Substitutions in a minibinder against Tae

The binder covered a surface of the type VI secretion system amidase effector protein Tae made up mainly of a helix rich in arginine and lysine and a neighbouring loop that runs into a strand. A proline and a valine in the loop, with a leucine and a threonine in the helix, offered nonpolar surface among the positive charges.

Target sequence: MRVNFDTLYSNYPSSDPSHPNYLSQRDLFTEIGWESFIGNPNYHNTCAIRVSIAFVKSGINIVPSSHRIQKGPYAGKGIEVNMRRLATLMKRTSYLGEPDPYTPATARNGIGARNGVVAFNNIPGYTGGGHIDLVRGGSEATQCASACYYNSETIWFWPLQASRGS

Starting binder, 63 residues: QDIAADYSAEEIKELHEFIQELESGSLDSTVTPAEIEALKQLLKDAYNAYIKRGGKKLDFIKF

This is the structural model for those sequences.
Amino acid sequence: MRVNFDTLYSNYPSSDPSHPNYLSQRDLFTEIGWESFIGNPNYHNTCAIRVSIAFVKSGINIVPSSHRIQKGPYAGKGIEVNMRRLATLMKRTSYLGEPDPYTPATARNGIGARNGVVAFNNIPGYTGGGHIDLVRGGSEATQCASACYYNSETIWFWPLQASRGS
Amino acid sequence: QDIAADYSAEEIKELHEFIQELESGSLDSTVTPAEIEALKQLLKDAYNAYIKRGGKKLDFIKF
């Protein structure tokens, strides 16, 4: 699958308050009709939800999915809340294909200034087993700063091409 | 919300293929055995709902 990074990123609700596409958990869940989940600790880690929404809004269905959007123009579209399943789904040739594998020691240099999807697998003590995010040229992952790079067992990176200078 | 209730035949096919890839190890994934069993249950529930609403039997499905 070929995915334009600028399209995906423009549709990505960030969890970083300093990011222009930021949505709090409350606003995120209100937008997609999940008000009953606000404050529920089972939905504390929103990273897979936010990446799923970026794909759905970019015209890419998430199948399988664990939940559905309940409200708005994307009502009925699937969301995967489980980080491990979403990251593994992205490895399918029908999605992003085989990622570039990294370790904590090699990931920052290996990813460099490229754009794409990053998965931080098996973070000890992390609900959901890890973190998945979009990274834009030279920026750190929105929720992970240095912590995910040092605390993950393995890191998967899918480089994605952007449009000509946006 | 009942995620299984609205799966199309194509979505059921995609779910079935994903489960096969997970079980064969071809994806080299971090998905746990418990997570794979949950997906298998989703497939059963989705197929049952699809048949209940008049869907045509899907020959590739084996339980």

All structures and outcomes described here were predicted by a model, and none was measured in an experiment.

In the starting design, the binder's N-terminal loop lay along target S65 to Q70. Its first helix set F18 against target P64, T88, L89 and R92, while E14, E17 and E21 formed salt bridges with that arginine. The following loop, L27 to V31, crossed the target helix, and the second helix brought E35 to target R84 and L39 to target P64 and R85. A script chose the substitutions. Each mutant was made from and compared with the parent sequence, meaning the best design up to that point.

1. Y7N/L39I performed about as well in silico as the parent sequence. Binder Y7 had donated a hydrogen bond to the backbone of target S65, whereas the shorter asparagine only grazed target R68. Isoleucine at 39 preserved the packing against target P64 and R85. Binder Q1 lost its contacts, but I3 picked up target Q70 and A75, which may have offset the losses. Neither substitution was kept.

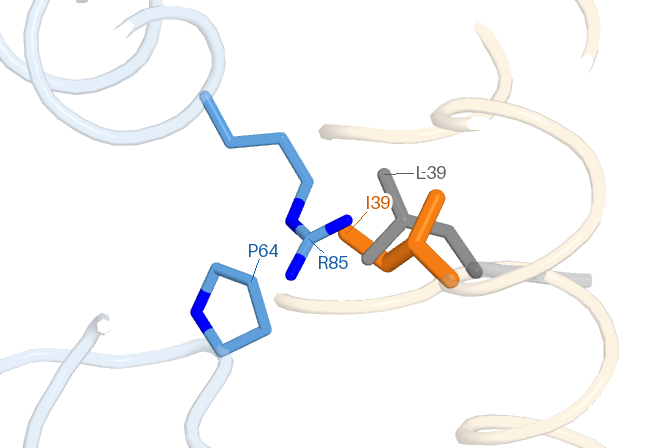
L39I beside target P64 and R85, with the old side chain in gray, the new one in orange and target residues in blue. These views use one predicted model apiece and draw its polar contacts as dashes; the description keeps to bonds found in a majority of the models.

2. I3L had a neutral predicted effect. In the binder's N-terminal loop, leucine retained the backbone hydrogen bond to target R68 and still rested on S66 and H67, while trading packing against R68 for S65. The two similarly sized aliphatic residues seemed interchangeable here, and I3 stayed.

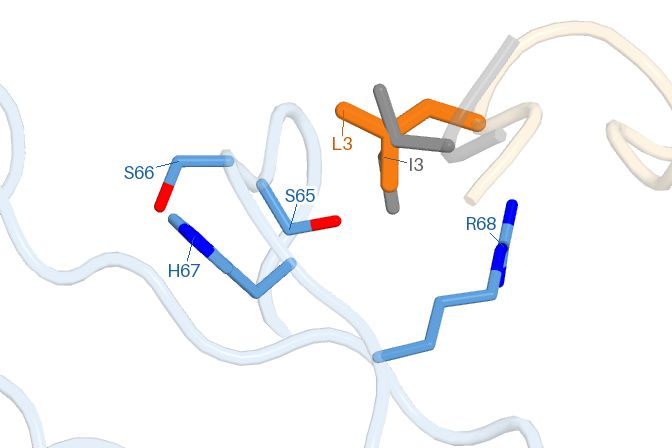
I3L with target S65, S66, H67 and R68.

3. Q1D left the modelled interaction essentially unchanged. The binder's terminal glutamine had touched target H67 and Q70 and hydrogen-bonded to the R68 backbone, while aspartate found no lasting partner. Those contacts probably contributed little, as is common at a flexible chain end. The parent sequence was retained.

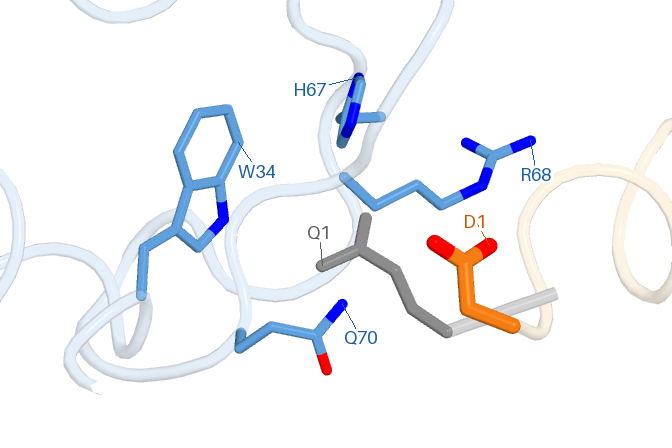
Q1D with target W34, H67, R68 and Q70.

4. E21I/S29A underperformed severely in silico and was discarded. Binder E21, in the first helix, had paired with target R92, and S29, in the loop between the helices, had rested on target T88. The mutant could not be placed reliably, so there were no new contacts to interpret. Losing the charge, the serine hydroxyl or both could have been responsible.

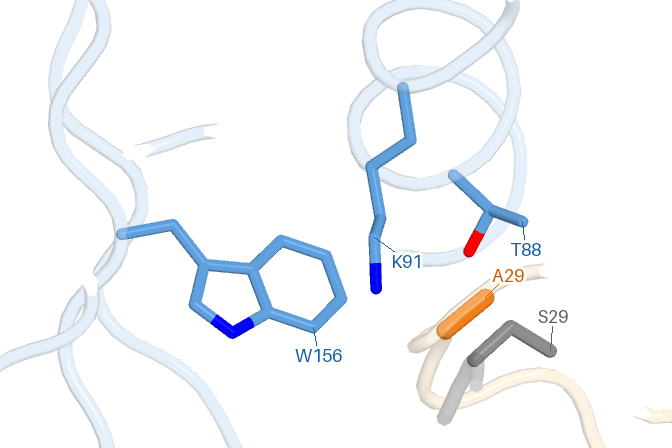
S29A laid onto the earlier design's pose, near target T88, K91 and W156.

5. With E35K, the modelled interaction became much weaker. Glutamate in the binder's second helix had formed a salt bridge with target R84 and a hydrogen bond with N82. The mutant adopted a different pose, in which the lysine lay against target H67. Placing a positive charge beside R84 probably made the original arrangement unfavorable, and E35 was retained.

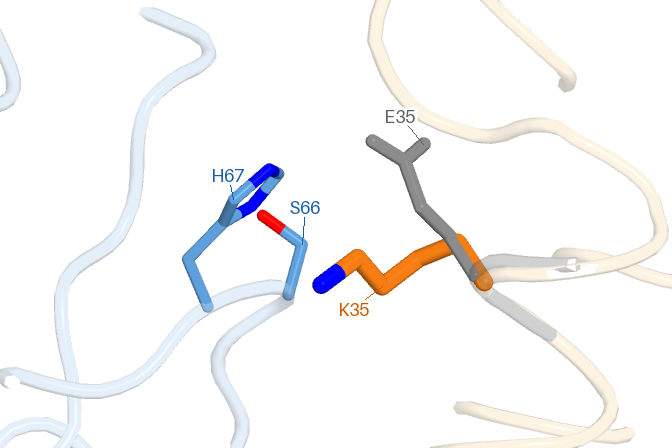
E35K near target S66 and H67, with the old binder laid onto the new pose.

6. E21D/L42F made little predicted difference. Aspartate at binder position 21 gave up packing against target R92 but preserved the salt bridge, suggesting that charge mattered more than length there. In the second helix, L42 had only brushed target P64 and S65, and phenylalanine made similarly marginal contact with S65. The pair was not carried forward.

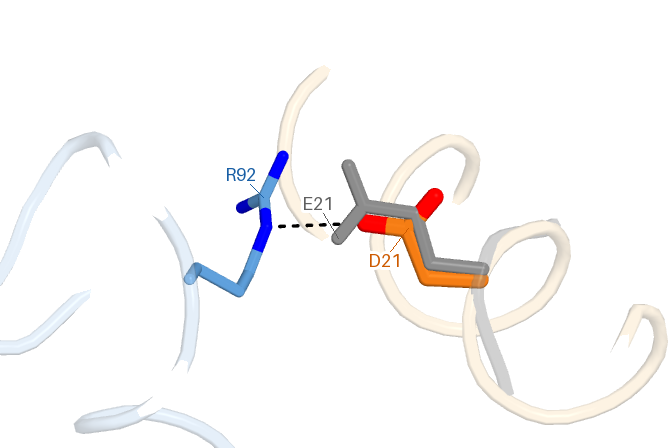
E21D with target R92.

7. I3Y/T30I outperformed the parent sequence in silico. Tyrosine at binder position 3 stayed against target S66 and H67 but lost the packing and backbone hydrogen bond to R68, which now formed a salt bridge with binder D6. Binder Q1 also came away from the target. In the loop between the helices, I30 touched the same target residues as threonine had: R84, N121 and W156. A more hydrophobic side chain may have suited the tryptophan ring and the aliphatic stem of the arginine, but neither substitution was tested alone. Both entered the parent sequence.

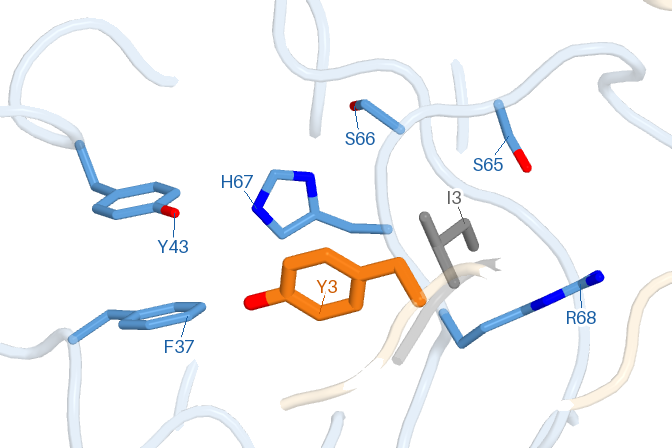
I3Y with target F37, Y43 and S65 to R68.

8. The predicted effect of S29L/L39D was strongly negative. Leucine at binder position 29 reached beyond target T88 to R84 and R85, and aspartate at 39 replaced packing against R85 with a salt bridge. The pose shifted: the links from binder D6 to target R68 and from binder Y7 to target S65 broke, and binder Y3 moved from target H67 to A75 and G76. Crowding in the loop or the cost of partly burying a carboxylate may have outweighed the new charge pair. Both substitutions were dropped.

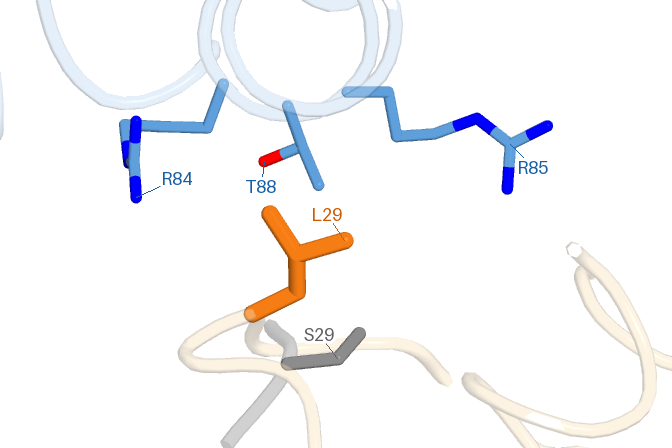
S29L near target R84, R85 and T88, with the old binder laid onto the new pose.

9. V31W/E35Q weakened the modelled interaction sharply. Tryptophan in the binder loop maintained valine's packing against target R85 and T88 and added a hydrogen bond to T88. Glutamine at 35, however, held neither of glutamate's target partners, N82 and R84, and binder L27, I30 and T32 each lost some packing. The loss of the negative charge was a plausible cause given E35K, although the bulky indole may also have disturbed the loop. The parent sequence stood.

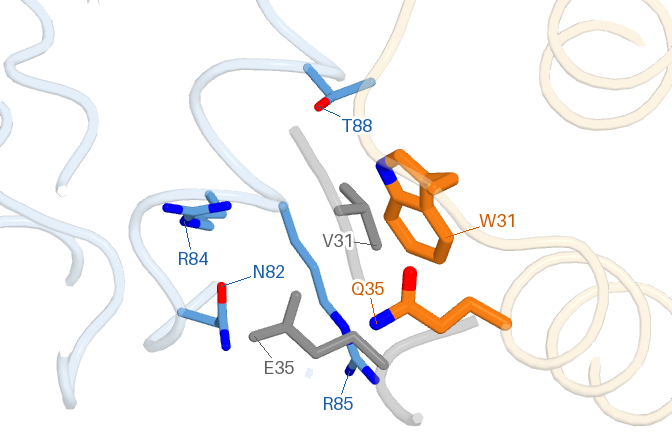
V31W/E35Q with target N82, R84, R85 and T88.

10. F18E underperformed by a wide margin in silico. From the binder's first helix, phenylalanine had bridged target P64 in the loop and T88, L89 and R92 in the helix. With glutamate, no dependable pose emerged. This largely nonpolar patch probably could not compensate a carboxylate for losing its surrounding water, even with an arginine close by. F18 was kept.

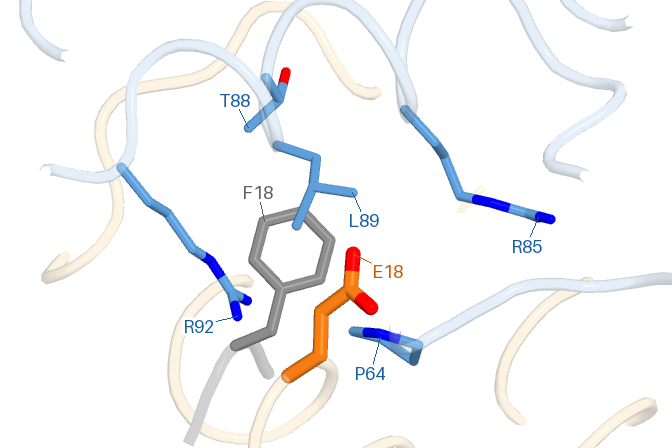
F18E with target P64, R85, T88, L89 and R92.

11. A4D came out about level with the parent sequence in silico. Alanine in the binder's N-terminal loop had made no persistent contact, whereas aspartate lay against target R68 and hydrogen-bonded to its backbone. Binder Y3 also gained contact with that arginine, but binder D6 lost its salt bridge to it. One way of engaging R68 appeared to have replaced another, and the substitution was not adopted.

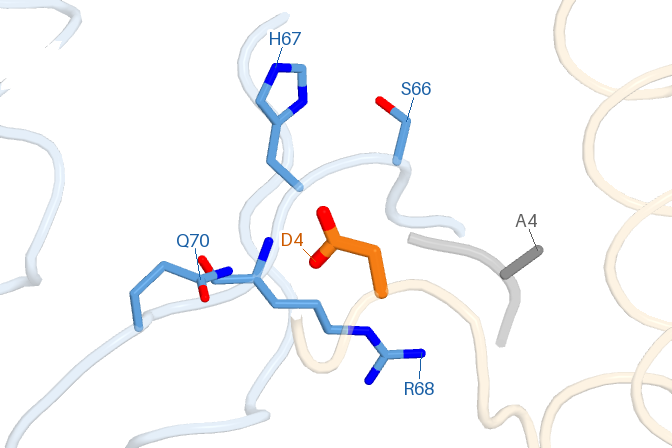
A4D near target S66, H67, R68 and Q70, with the old binder laid onto the new pose.

12. For E11N, the predicted effect was negligible. Asparagine in the binder's first helix still touched target V63 but lacked glutamate's salt bridge to R68. Among other changes, binder E14 lost its bridge to target R92, while binder E35 and L39 gained packing against target N82 and P64, respectively. Either these salt bridges were of modest value or the new packing compensated for them. E11 remained.

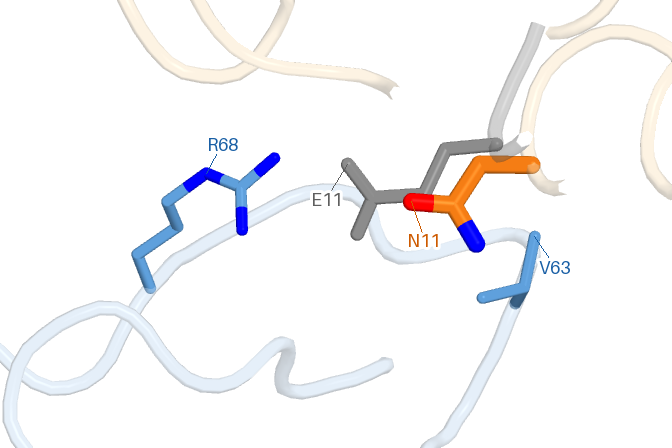
E11N with target V63 and R68.

13. E35R/L39Q had a large negative predicted effect and was set aside. The binder's second helix lost both the acid that had paired with target R84 and the leucine that had leaned on R85, and the model could not settle on a placement. Charge repulsion at 35 would agree with E35K, but the share due to the polar residue at 39 could not be separated.

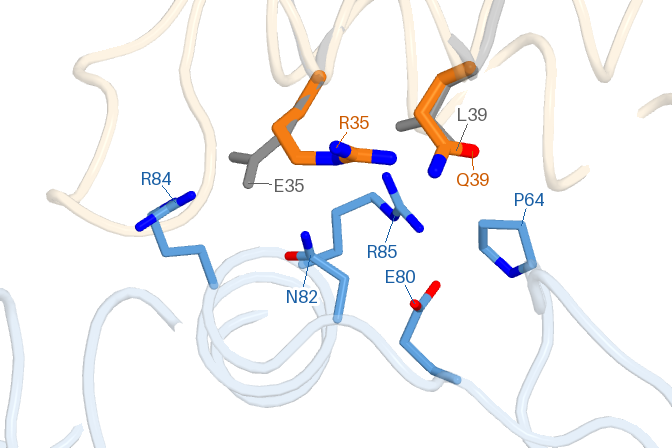
E35R/L39Q laid onto the earlier design's pose, near target P64, E80, N82, R84 and R85.

14. S29Y made the modelled interaction far weaker. Like serine, tyrosine touched target T88, but its binder loop neighbours L27 and V31 lost their packing against that threonine. A salt bridge appeared between binder D28 and target K91, and the one between binder D6 and target R68 disappeared. The large ring may have kept the loop from lying close to the target helix. That would also fit S29L/L39D, though bulk could not explain E21I/S29A, where a charge was removed as well. Serine stayed.

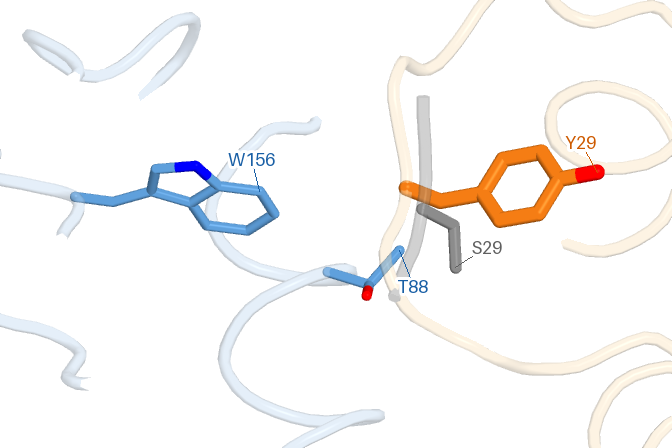
S29Y with target T88 and W156.

15. With V31L, the modelled interaction got stronger. Valine in the binder loop had rested on target R85 and T88, while leucine lay against R84 and T88, and the backbone of binder I30 gained a hydrogen bond to target R84. In exchange, binder L27 lost its packing against target T88 and its backbone hydrogen bond to K91, and binder Y7 lost contact with target R68. The longer aliphatic side chain may have seated the loop more favorably around R84. V31L joined the parent sequence.

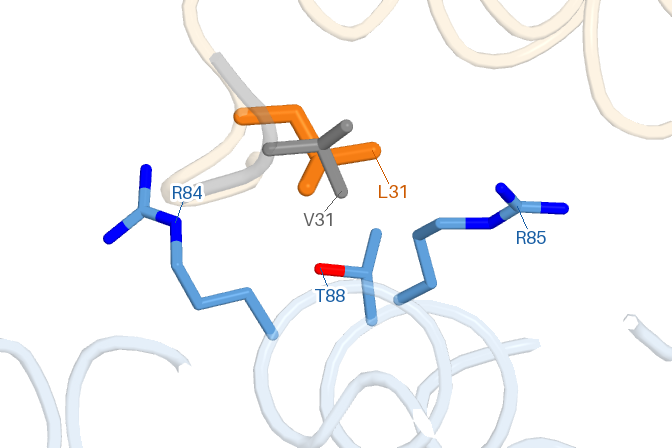
V31L with target R84, R85 and T88.

16. H16F produced no appreciable change in silico. Neither histidine nor phenylalanine at this position in the binder's first helix made sustained contact with the target, so the added hydrophobic surface presumably had nothing to act on. The substitution was not kept.

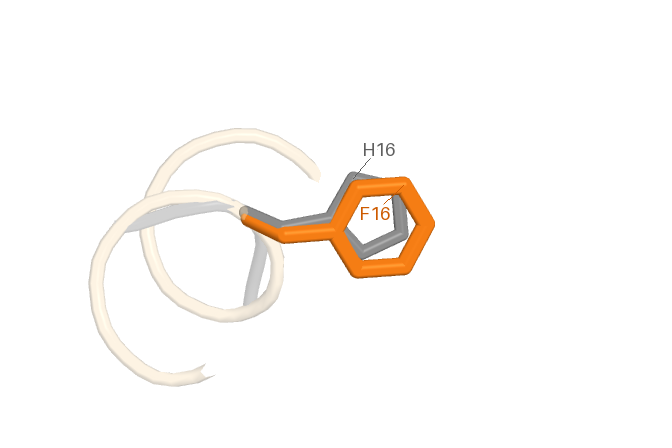
H16F, with no target residue close enough to be drawn.

The best design carried I3Y/T30I/V31L. It far outperformed the starting design in silico, and its interface was predicted with confidence.

Final sequence: QDYAADYSAEEIKELHEFIQELESGSLDSILTPAEIEALKQLLKDAYNAYIKRGGKKLDFIKF

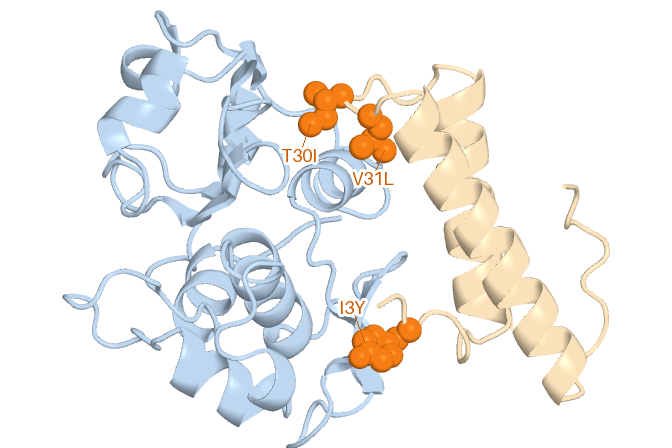
The whole final complex, with the target in pale blue, the binder in pale orange and the I3Y/T30I/V31L side chains as orange spheres.

For this surface of Tae, the predictions favored a nonpolar centre flanked by acidic residues. The clearest requirements were a large hydrophobic side chain at binder position 18, here phenylalanine against target P64, T88, L89 and R92, and a negative charge at 35 facing target R84. Either glutamate or aspartate served at 21 opposite target R92, and either leucine or isoleucine at 39 against target R85, although that evidence came from paired substitutions. In the binder loop crossing the target helix, the preferred combination was a small serine at 29, leucine at 31 and isoleucine at 30, whose contribution was never separated from that of tyrosine at 3.

The predictions argued against an acid at binder position 18, a positive charge at 35 and a bulky residue at 29, and less certainly against a polar residue at 39, tryptophan at 31 or removal of the acid at 21 or 35. The binder's N-terminal loop and positions 11, 16 and 42 tolerated the changes tried. An added hydrogen bond or salt bridge did not by itself improve predicted binding, particularly when it came at the expense of existing contacts.